Client: A tryptophan stands out in this site on a protein adenylyltransferase from Methanomicrobiales.

The target sequence, possibly a single domain, is: MNSNCHSERADDNKQINRDKTKLQRIVAALNKNYPFFEQKYNIKEISIIGLYARGEQTKESDLDIMVDFKEPIGWEVVDLRDDLEKLLGIKVDLVLKSGVMQRKRLYSGILEDAVYVKA

The starting minibinder is: MSEYEKELKRIFSKYGPEADEYFDFLTAGPPFTREDVYLYARIQKFFEEKGASPEEIKRMQKLEKEIRKEQ

In silico complex, binder last:
């Protein structure tokens, strides 16, 4: 594993317990299963956003996953969420990148924090 | 109205008037927001609670996919 995502900047010295161990496990599981999701759902890109991306999750936190598709998805997005939940054992809150990009100014922080899963 | 839209509407009509609103959502275009994903999940739960089989749900999903290709 060669991680070049190591630009750490000082926060305002808040004592935040940033636990990245679960993030690493989630990314590994998604990388291992990426061909399945790409083939079944025409996935173009998967990233982890929100509390998990920042290491700020609690055990009650939903896992925010942002996805982009090679072609527009519809109702079958429910199956995608279910498959992700089965794989990861965590309740998934699925975010569509197409919608984020429609309102990029509103969501700029989400894009900055995103941790991308390697294709 | 395309043949895929006619068939999906025919199936939805068997599930009462609430399904009409869901039909309109499903045929309006691709989802953009987190709330749209939640609405898809609510729609699937609605049909499950009304007794739709997994096969019928998959059929409705496929029809929705074909309708989307026509747009």
């Amino acid at each position: 594993m060669n991680s070049n995502c190591h630009s750490e900047r000082a926060d305002d010295n808040k004592q935040i317990n940033r636990d990245k161990t679960k993030l690493q496990r989630i990314v590994a599981a998604l990388n291992k299963n990426y061909p399945f999701f790409e083939q079944k759902y025409n996935i173009k890109e998967i990233s982890i956003i929100g509390l998990y991306a920042r290491g700020e999750q609690t055990k009650e936190s939903d896992l925010d996953i942002m996805v982009d598709f090679k072609e527009p998805i519809g109702w079958e997005v429910v199956d995608l969420r279910d498959d992700l939940e089965k794989l990861l054992g965590i309740k998934v809150d699925l975010v569509l990148k197409s919608g984020v990009m429609q309102r990029k100014r509103l969501y700029s922080g989400i894009l900055e924090d995103a941790v991308y899963v390697k294709a | 109205m395309s043949e895929y839209e006619k068939e999906l509407k025919r199936i939805f009509s068997k599930y009462g008037p609430e399904a009409d609103e869901y039909f309109d959502f499903l045929t309006a275009g691709p989802p953009f927001t987190r709330e749209d994903v939640y609405l898809y999940a609510r729609i699937q739960k609605f049909f499950e609670e009304k007794g739709a089989s997994p096969e019928e749900i998959k059929r409705m999903q496929k029809l929705e996919k074909e309708i989307r290709k026509e747009q």

How do they meet?

Consultant: All structures and outcomes here are computed, so real binding may differ. The target's W75 lies among side chains from all four binder helices. Nearby are the target's nonpolar I73, V77, V78 and L96, acidic E76, D79 and D93, and basic R81. Residues numbered below 72 are the binder's unless I say otherwise. Each variant is made from the best design so far, the reference, and compared with it.

Client: Take A to F at position 41 in helix 3, with Q to K at position 61 in helix 4. A41 grazes V78 and R81, and Q61 rests on W75. Predicted gain, loss, or wash?

Consultant: A large gain, and this becomes the reference. F41 packs against V78 and R81, while K61 keeps W75 and adds a salt bridge to D79. R68 gains a hydrogen bond to the P72 backbone, and F32 loses its backbone bond to G99. Fuller packing and charge pairing could both contribute.

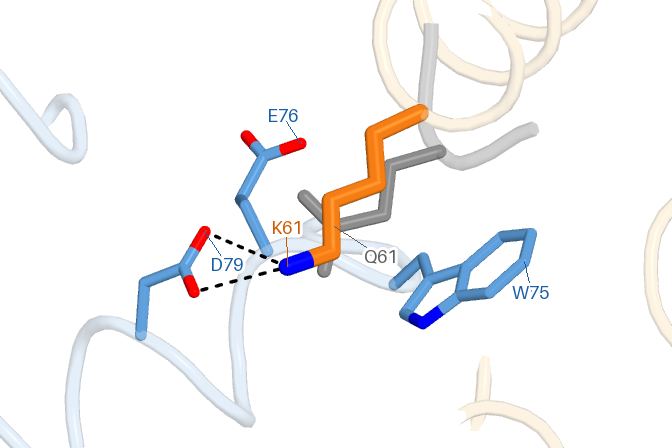
Q to K at position 61 near W75, E76 and D79, with the old side chain gray, the new one orange and target residues blue. Here and below, any dashes link polar atoms that lie close in one sampled model; the description keeps to bonds found in a majority of the models.

Client: Is predicted binding lost with F to L at position 12 and V to A at position 37? F12 in helix 1 touches W75, and V37 in helix 3 touches V77 and L96.

Consultant: Yes, it declines. L12 has no stable target contact, though A37 keeps both partners and F41 picks up V77 and L94. R68 loses its bond to P72. The smaller side chains probably cover the nonpolar surface less well.

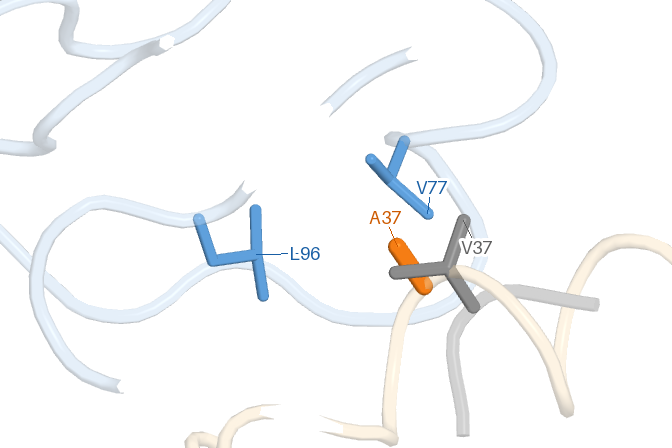
V to A at position 37, with the target's V77 and L96.

Client: In helix 3, Y40 lies against G74, W75 and V77, and F41 against V78 and R81. How does Y to I at position 40 with F to D at position 41 stack up against the reference?

Consultant: Behind it, by prediction. I40 contacts W75, V77 and V78, and D41 forms a salt bridge with R81. That pairing apparently cannot make up for removing two aromatic rings.

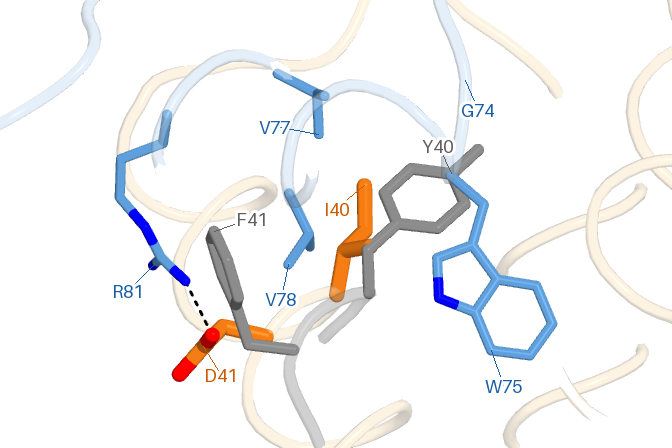
Y to I at position 40 and F to D at position 41, with the target's G74, W75, V77, V78 and R81.

Client: Quick check on Q to M at position 44, where the helix 3 glutamine hydrogen-bonds to W75 and touches V78: gain, loss, or wash?

Consultant: A large predicted loss. Methionine keeps the V78 contact but not the hydrogen bond. Since the side chains are similar in size, the polar amide is probably what matters.

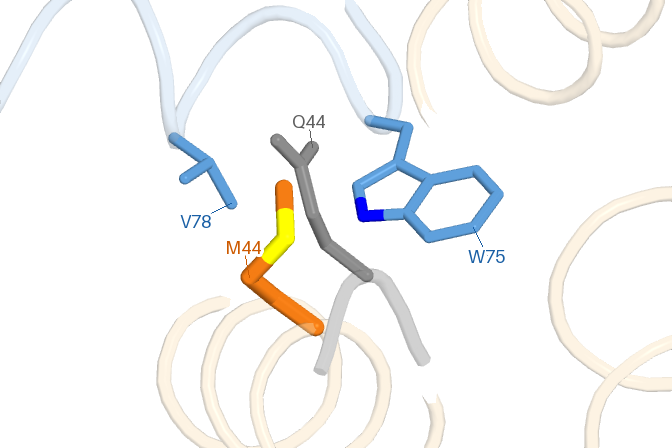
Q to M at position 44, with the target's W75 and V78.

Client: Is binding expected to fall with F to L at position 41 and R to E at position 68? F41 covers V78 and R81. R68, in helix 4, bonds to the P72 backbone, touches I73 and pairs with E76.

Consultant: Yes, sharply. L41 keeps both partners, but E68 only brushes P72 and G74. Putting an acid near E76 is a plausible cause, though this variant cannot separate the mutations.

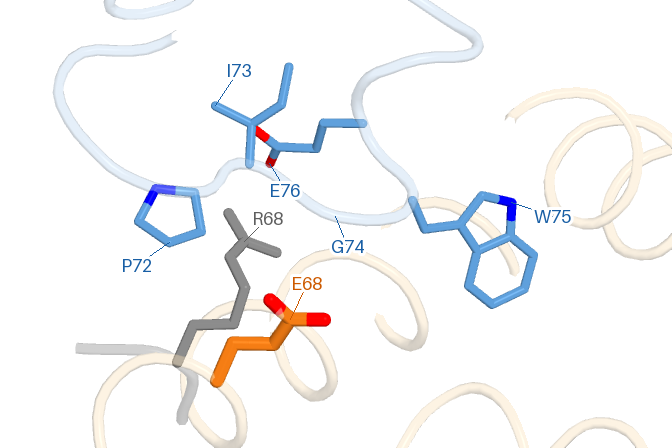
R to E at position 68, with the target's P72 through E76.

Client: P31, in the loop before helix 3, sits against I73 and L96. How does P to M at position 31 compare on modelled binding?

Consultant: It falls behind the reference. M31 finds no lasting contact, and the salt bridge from R34 to D93 disappears. Proline's rigidity may hold the loop and the start of the next helix in place.

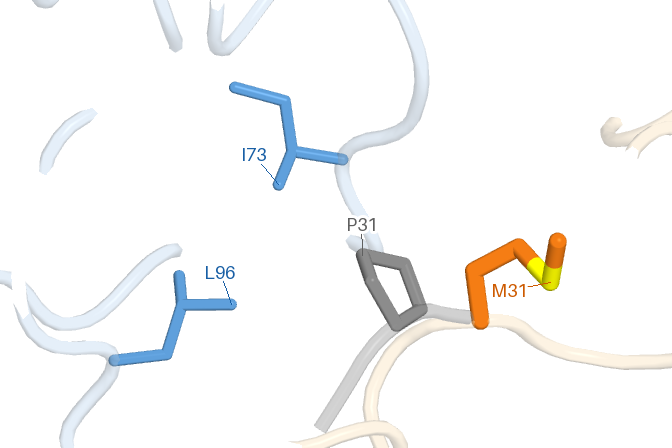
P to M at position 31, with the target's I73 and L96.

Client: Its loop neighbor F32 leans on Q102. Is F to R at position 32 a gain, loss, or wash?

Consultant: A predicted gain, and it is carried forward. R32 only skims L96, G99 and Q102, so the contacts don't explain the result. A charged side chain may simply suit this peripheral spot better than an aromatic one.

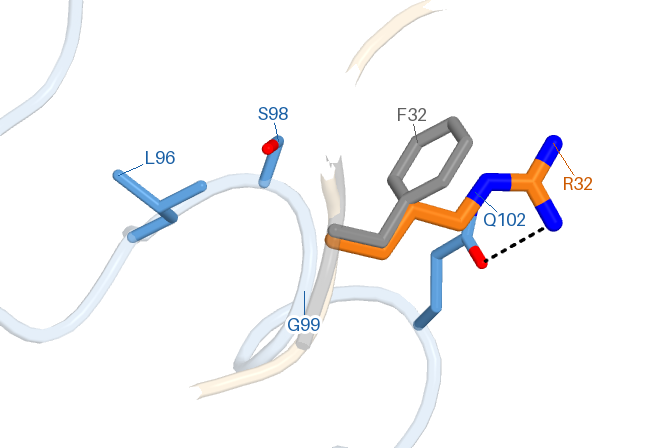
F to R at position 32, with the target's L96, S98, G99 and Q102.

Client: Is binding lost with L to E at position 39? This helix 3 leucine makes no consistent contact with the target.

Consultant: No, it is predicted to improve, and E39 joins the reference. The glutamate has no regular target partner either. Any benefit is presumably indirect, perhaps through the binder's own helices or surface charge.

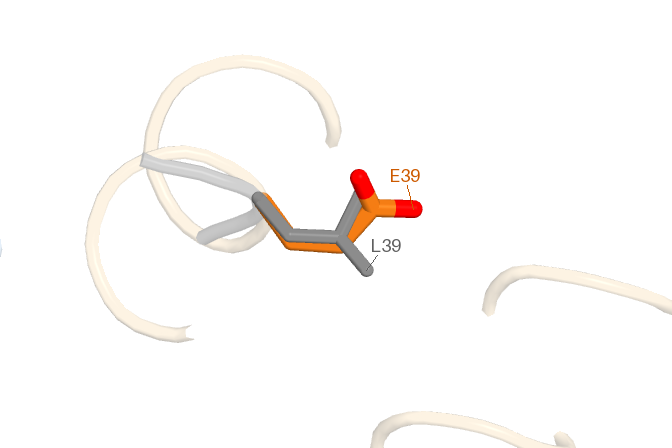
L to E at position 39, with no target residue close enough to draw.

Client: In helix 4, K61 touches W75 and pairs with D79, while E64 hydrogen-bonds to the W75 backbone near the like-charged E76. Where does K to R at position 61 with E to Y at position 64 stand?

Consultant: Far behind the reference in predicted binding. R61 keeps both partners and adds V78, and Y64 keeps the backbone bond while lying against G74 and W75. However, R68 loses its G74 contact and E76 salt bridge. The bulkier pair may displace it, but neither mutation can be blamed alone.

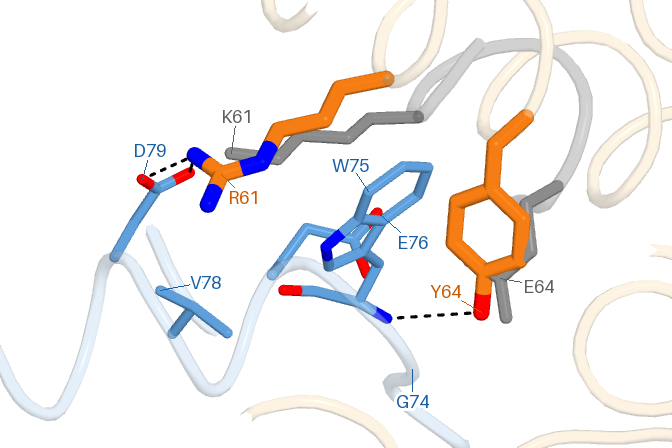
K to R at position 61 and E to Y at position 64, with the target's G74, W75, E76, V78 and D79.

Client: What about R to E at position 68 by itself? The arginine engages the P72 backbone, I73, G74 and E76. Gain, loss, or wash?

Consultant: A large computed loss. E68 hardly reaches P72, I73 and G74, and a new salt bridge from K65 to E76 doesn't rescue it. The reversal therefore hurts without any change at position 41, probably because glutamate lacks arginine's reach, hydrogen-bond donors and positive charge.

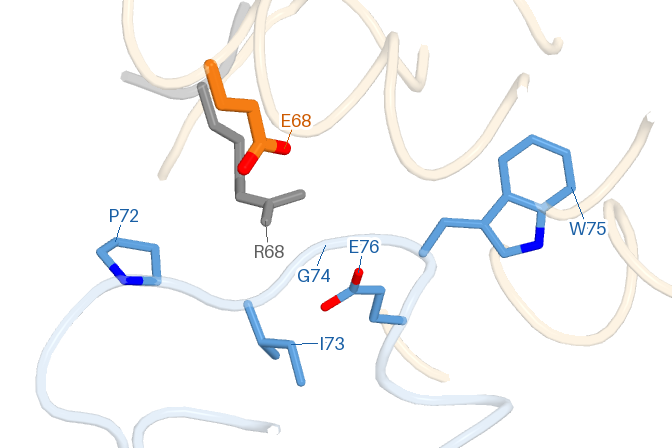
R to E at position 68, beside the target's P72, I73, G74, W75 and E76.

Client: In helix 3, Y38 hydrogen-bonds to D93 and F47 touches W75. Does binding drop with Y to R at position 38 and F to L at position 47?

Consultant: No, it is predicted to be about the same, and the reference stays. R38 forms a salt bridge with D93, L47 still meets W75, and R34 gains a bridge to the target's D64. Each replacement seems to fill the old role, though opposing effects could be cancelling.

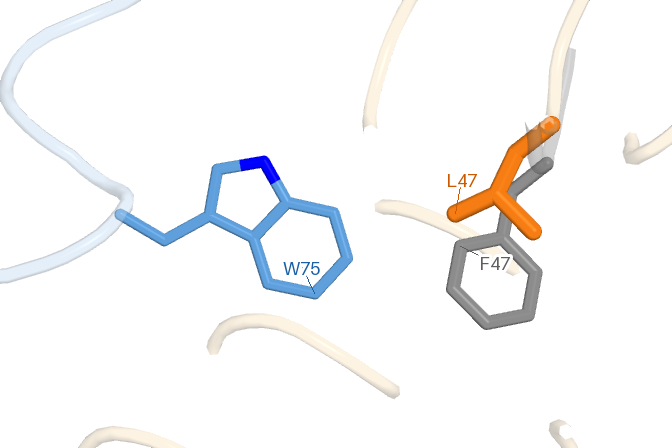
F to L at position 47, with the target's W75.

Client: I43 also rests on W75 from helix 3. How does I to P at position 43 measure up?

Consultant: Far behind, in the prediction. P43 still touches W75, but R34 loses its bridge to D93. Proline lacks the backbone hydrogen a helix needs, so it probably distorts a segment that carries much of the interface.

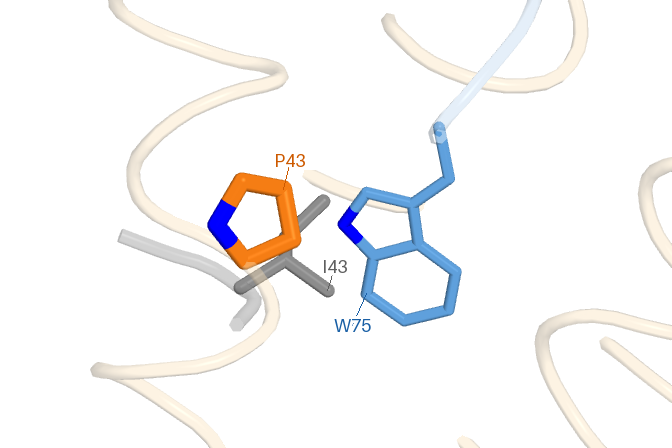
I to P at position 43, with the target's W75.

Client: Consider E to H at position 64, where the glutamate bonds to the W75 backbone close to E76. Gain, loss, or wash?

Consultant: A predicted loss. H64 settles against G74 and W75 without the hydrogen bond. Easing the repulsion from E76 apparently doesn't repay what is given up.

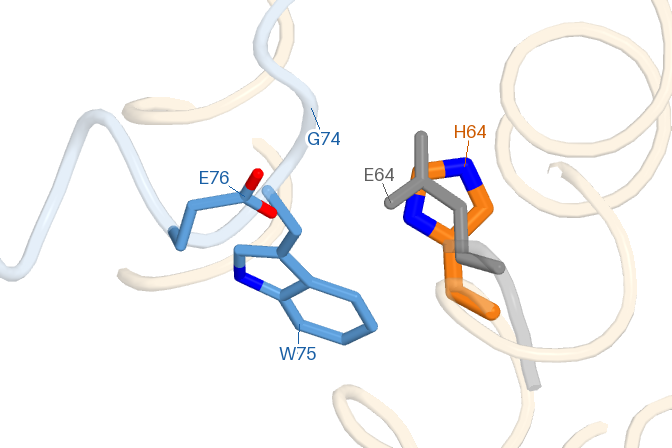
E to H at position 64, with the target's G74, W75 and E76.

Client: Is binding lost with M to F at position 60, whose methionine meets W75 from helix 4?

Consultant: No, it is expected to be roughly preserved, and the reference keeps M60. F60 also contacts W75, while R68 slips off G74. Either hydrophobic side chain seems adequate, with no evident benefit from the ring.

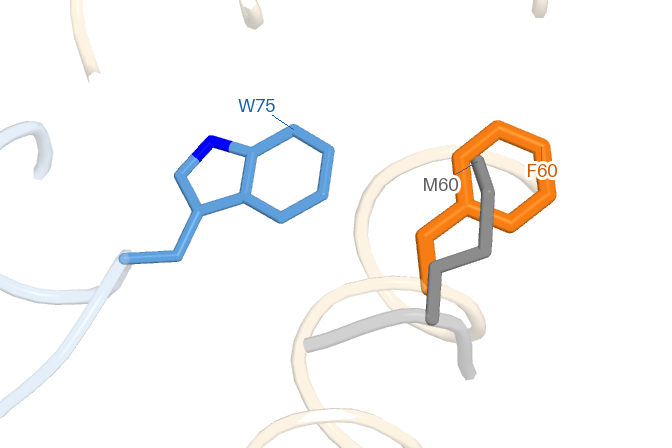
M to F at position 60, with the target's W75.

Client: How does Q to T at position 44 with F to K at position 47 fare against the reference? Q44 bonds to W75 and touches V78, and F47 flanks W75.

Consultant: It is predicted to be far behind. The binder has no reliable placement, so new contacts can't be described. Shortening the hydrogen-bonding side chain while putting a charge beside the tryptophan may spoil its pocket.

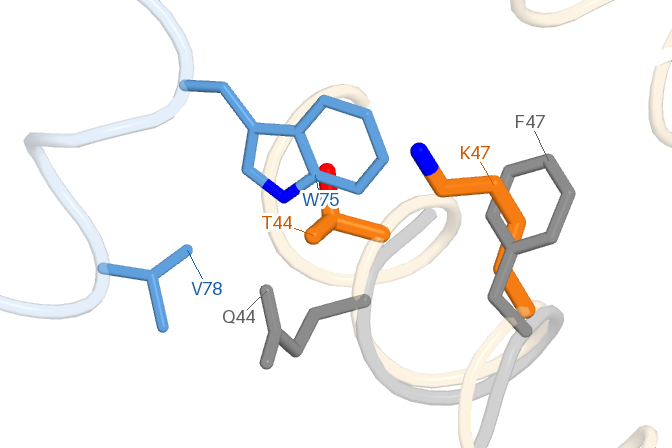
Q to T at position 44 and F to K at position 47, laid onto the earlier design's pose with the target's W75 and V78.

Client: Back to E64 and its bond to the W75 backbone: is E to A at position 64 a gain, loss, or wash?

Consultant: A large modelled loss. A64 scarcely reaches W75, I43 loses W75, and R68 loses G74. Alanine offers neither the bond nor histidine's packing, which may explain the steeper fall. The bond alone is no guarantee, since the variant containing Y64 retains it.

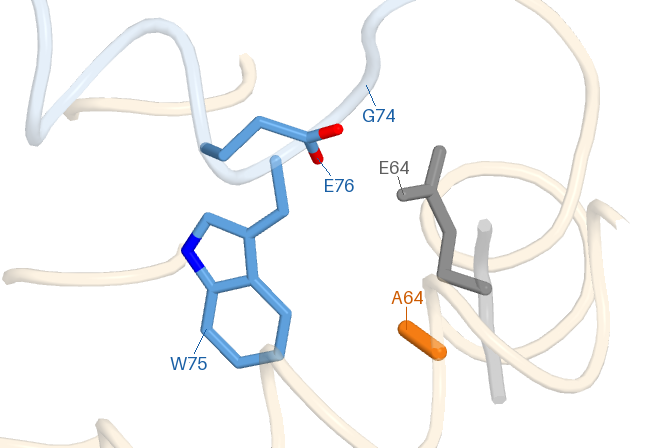
E to A at position 64, with the target's G74, W75 and E76.

Client: R34, early in helix 3, lies against D93 and forms a salt bridge with it. Is binding lost with R to Q at position 34?

Consultant: Yes, predicted binding declines steeply. Q34 hydrogen-bonds to the backbone of L94 and L96, and the binder shifts. P31 leaves I73 and L96 to join P30 on W75, while L26 in helix 2 loses W75. The arginine probably helps set the binder's orientation.

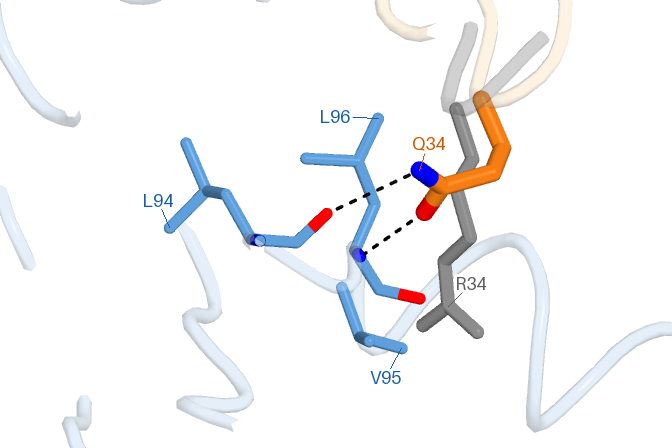
R to Q at position 34, with the old binder laid onto the new pose beside the target's L94, V95 and L96.

Client: Which design comes out best overall?

Consultant: The one carrying F41, K61, R32 and E39. It is predicted to bind far better than the start, with a confidently modelled interface.

Its sequence is: MSEYEKELKRIFSKYGPEADEYFDFLTAGPPRTREDVYEYFRIQKFFEEKGASPEEIKRMKKLEKEIRKEQ

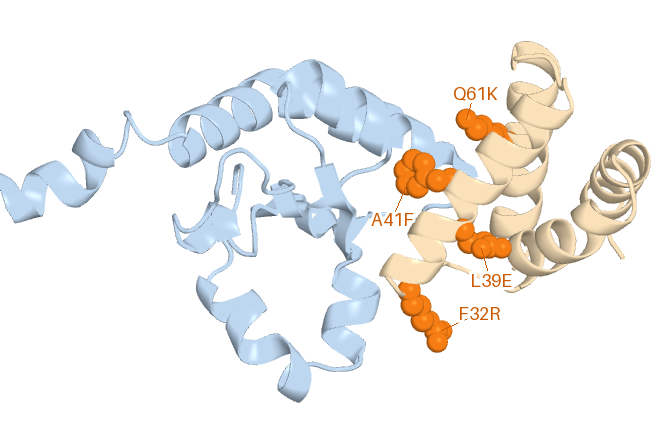
The whole final complex, with the target pale blue, the binder pale orange and side chains that differ from the start as orange spheres.

Client: What does this target want from a binder?

Consultant: The predictions favor a hydrophobic pocket around the target's W75, built from F12, L26, Y40, I43, F47 and M60, with hydrogen bonds from Q44 and E64. Beside it, they favor P31 and V37 against L96, and F41 over V78 and R81. Positive side chains meet the target's acids: R34 with D93, K61 with D79, and R68 with E76. The gain from F41 and K61 is seen only as a pair.

Charged residues are favored at positions 32 and 39, for unclear reasons. Position 60 accepts phenylalanine, and R38 with L47 is tolerated. The predictions argue against proline within helix 3, an acid at 68, removing the charge at 34, giving up the hydrogen bonds at 44 or 64 and, less certainly, thinning the nonpolar packing.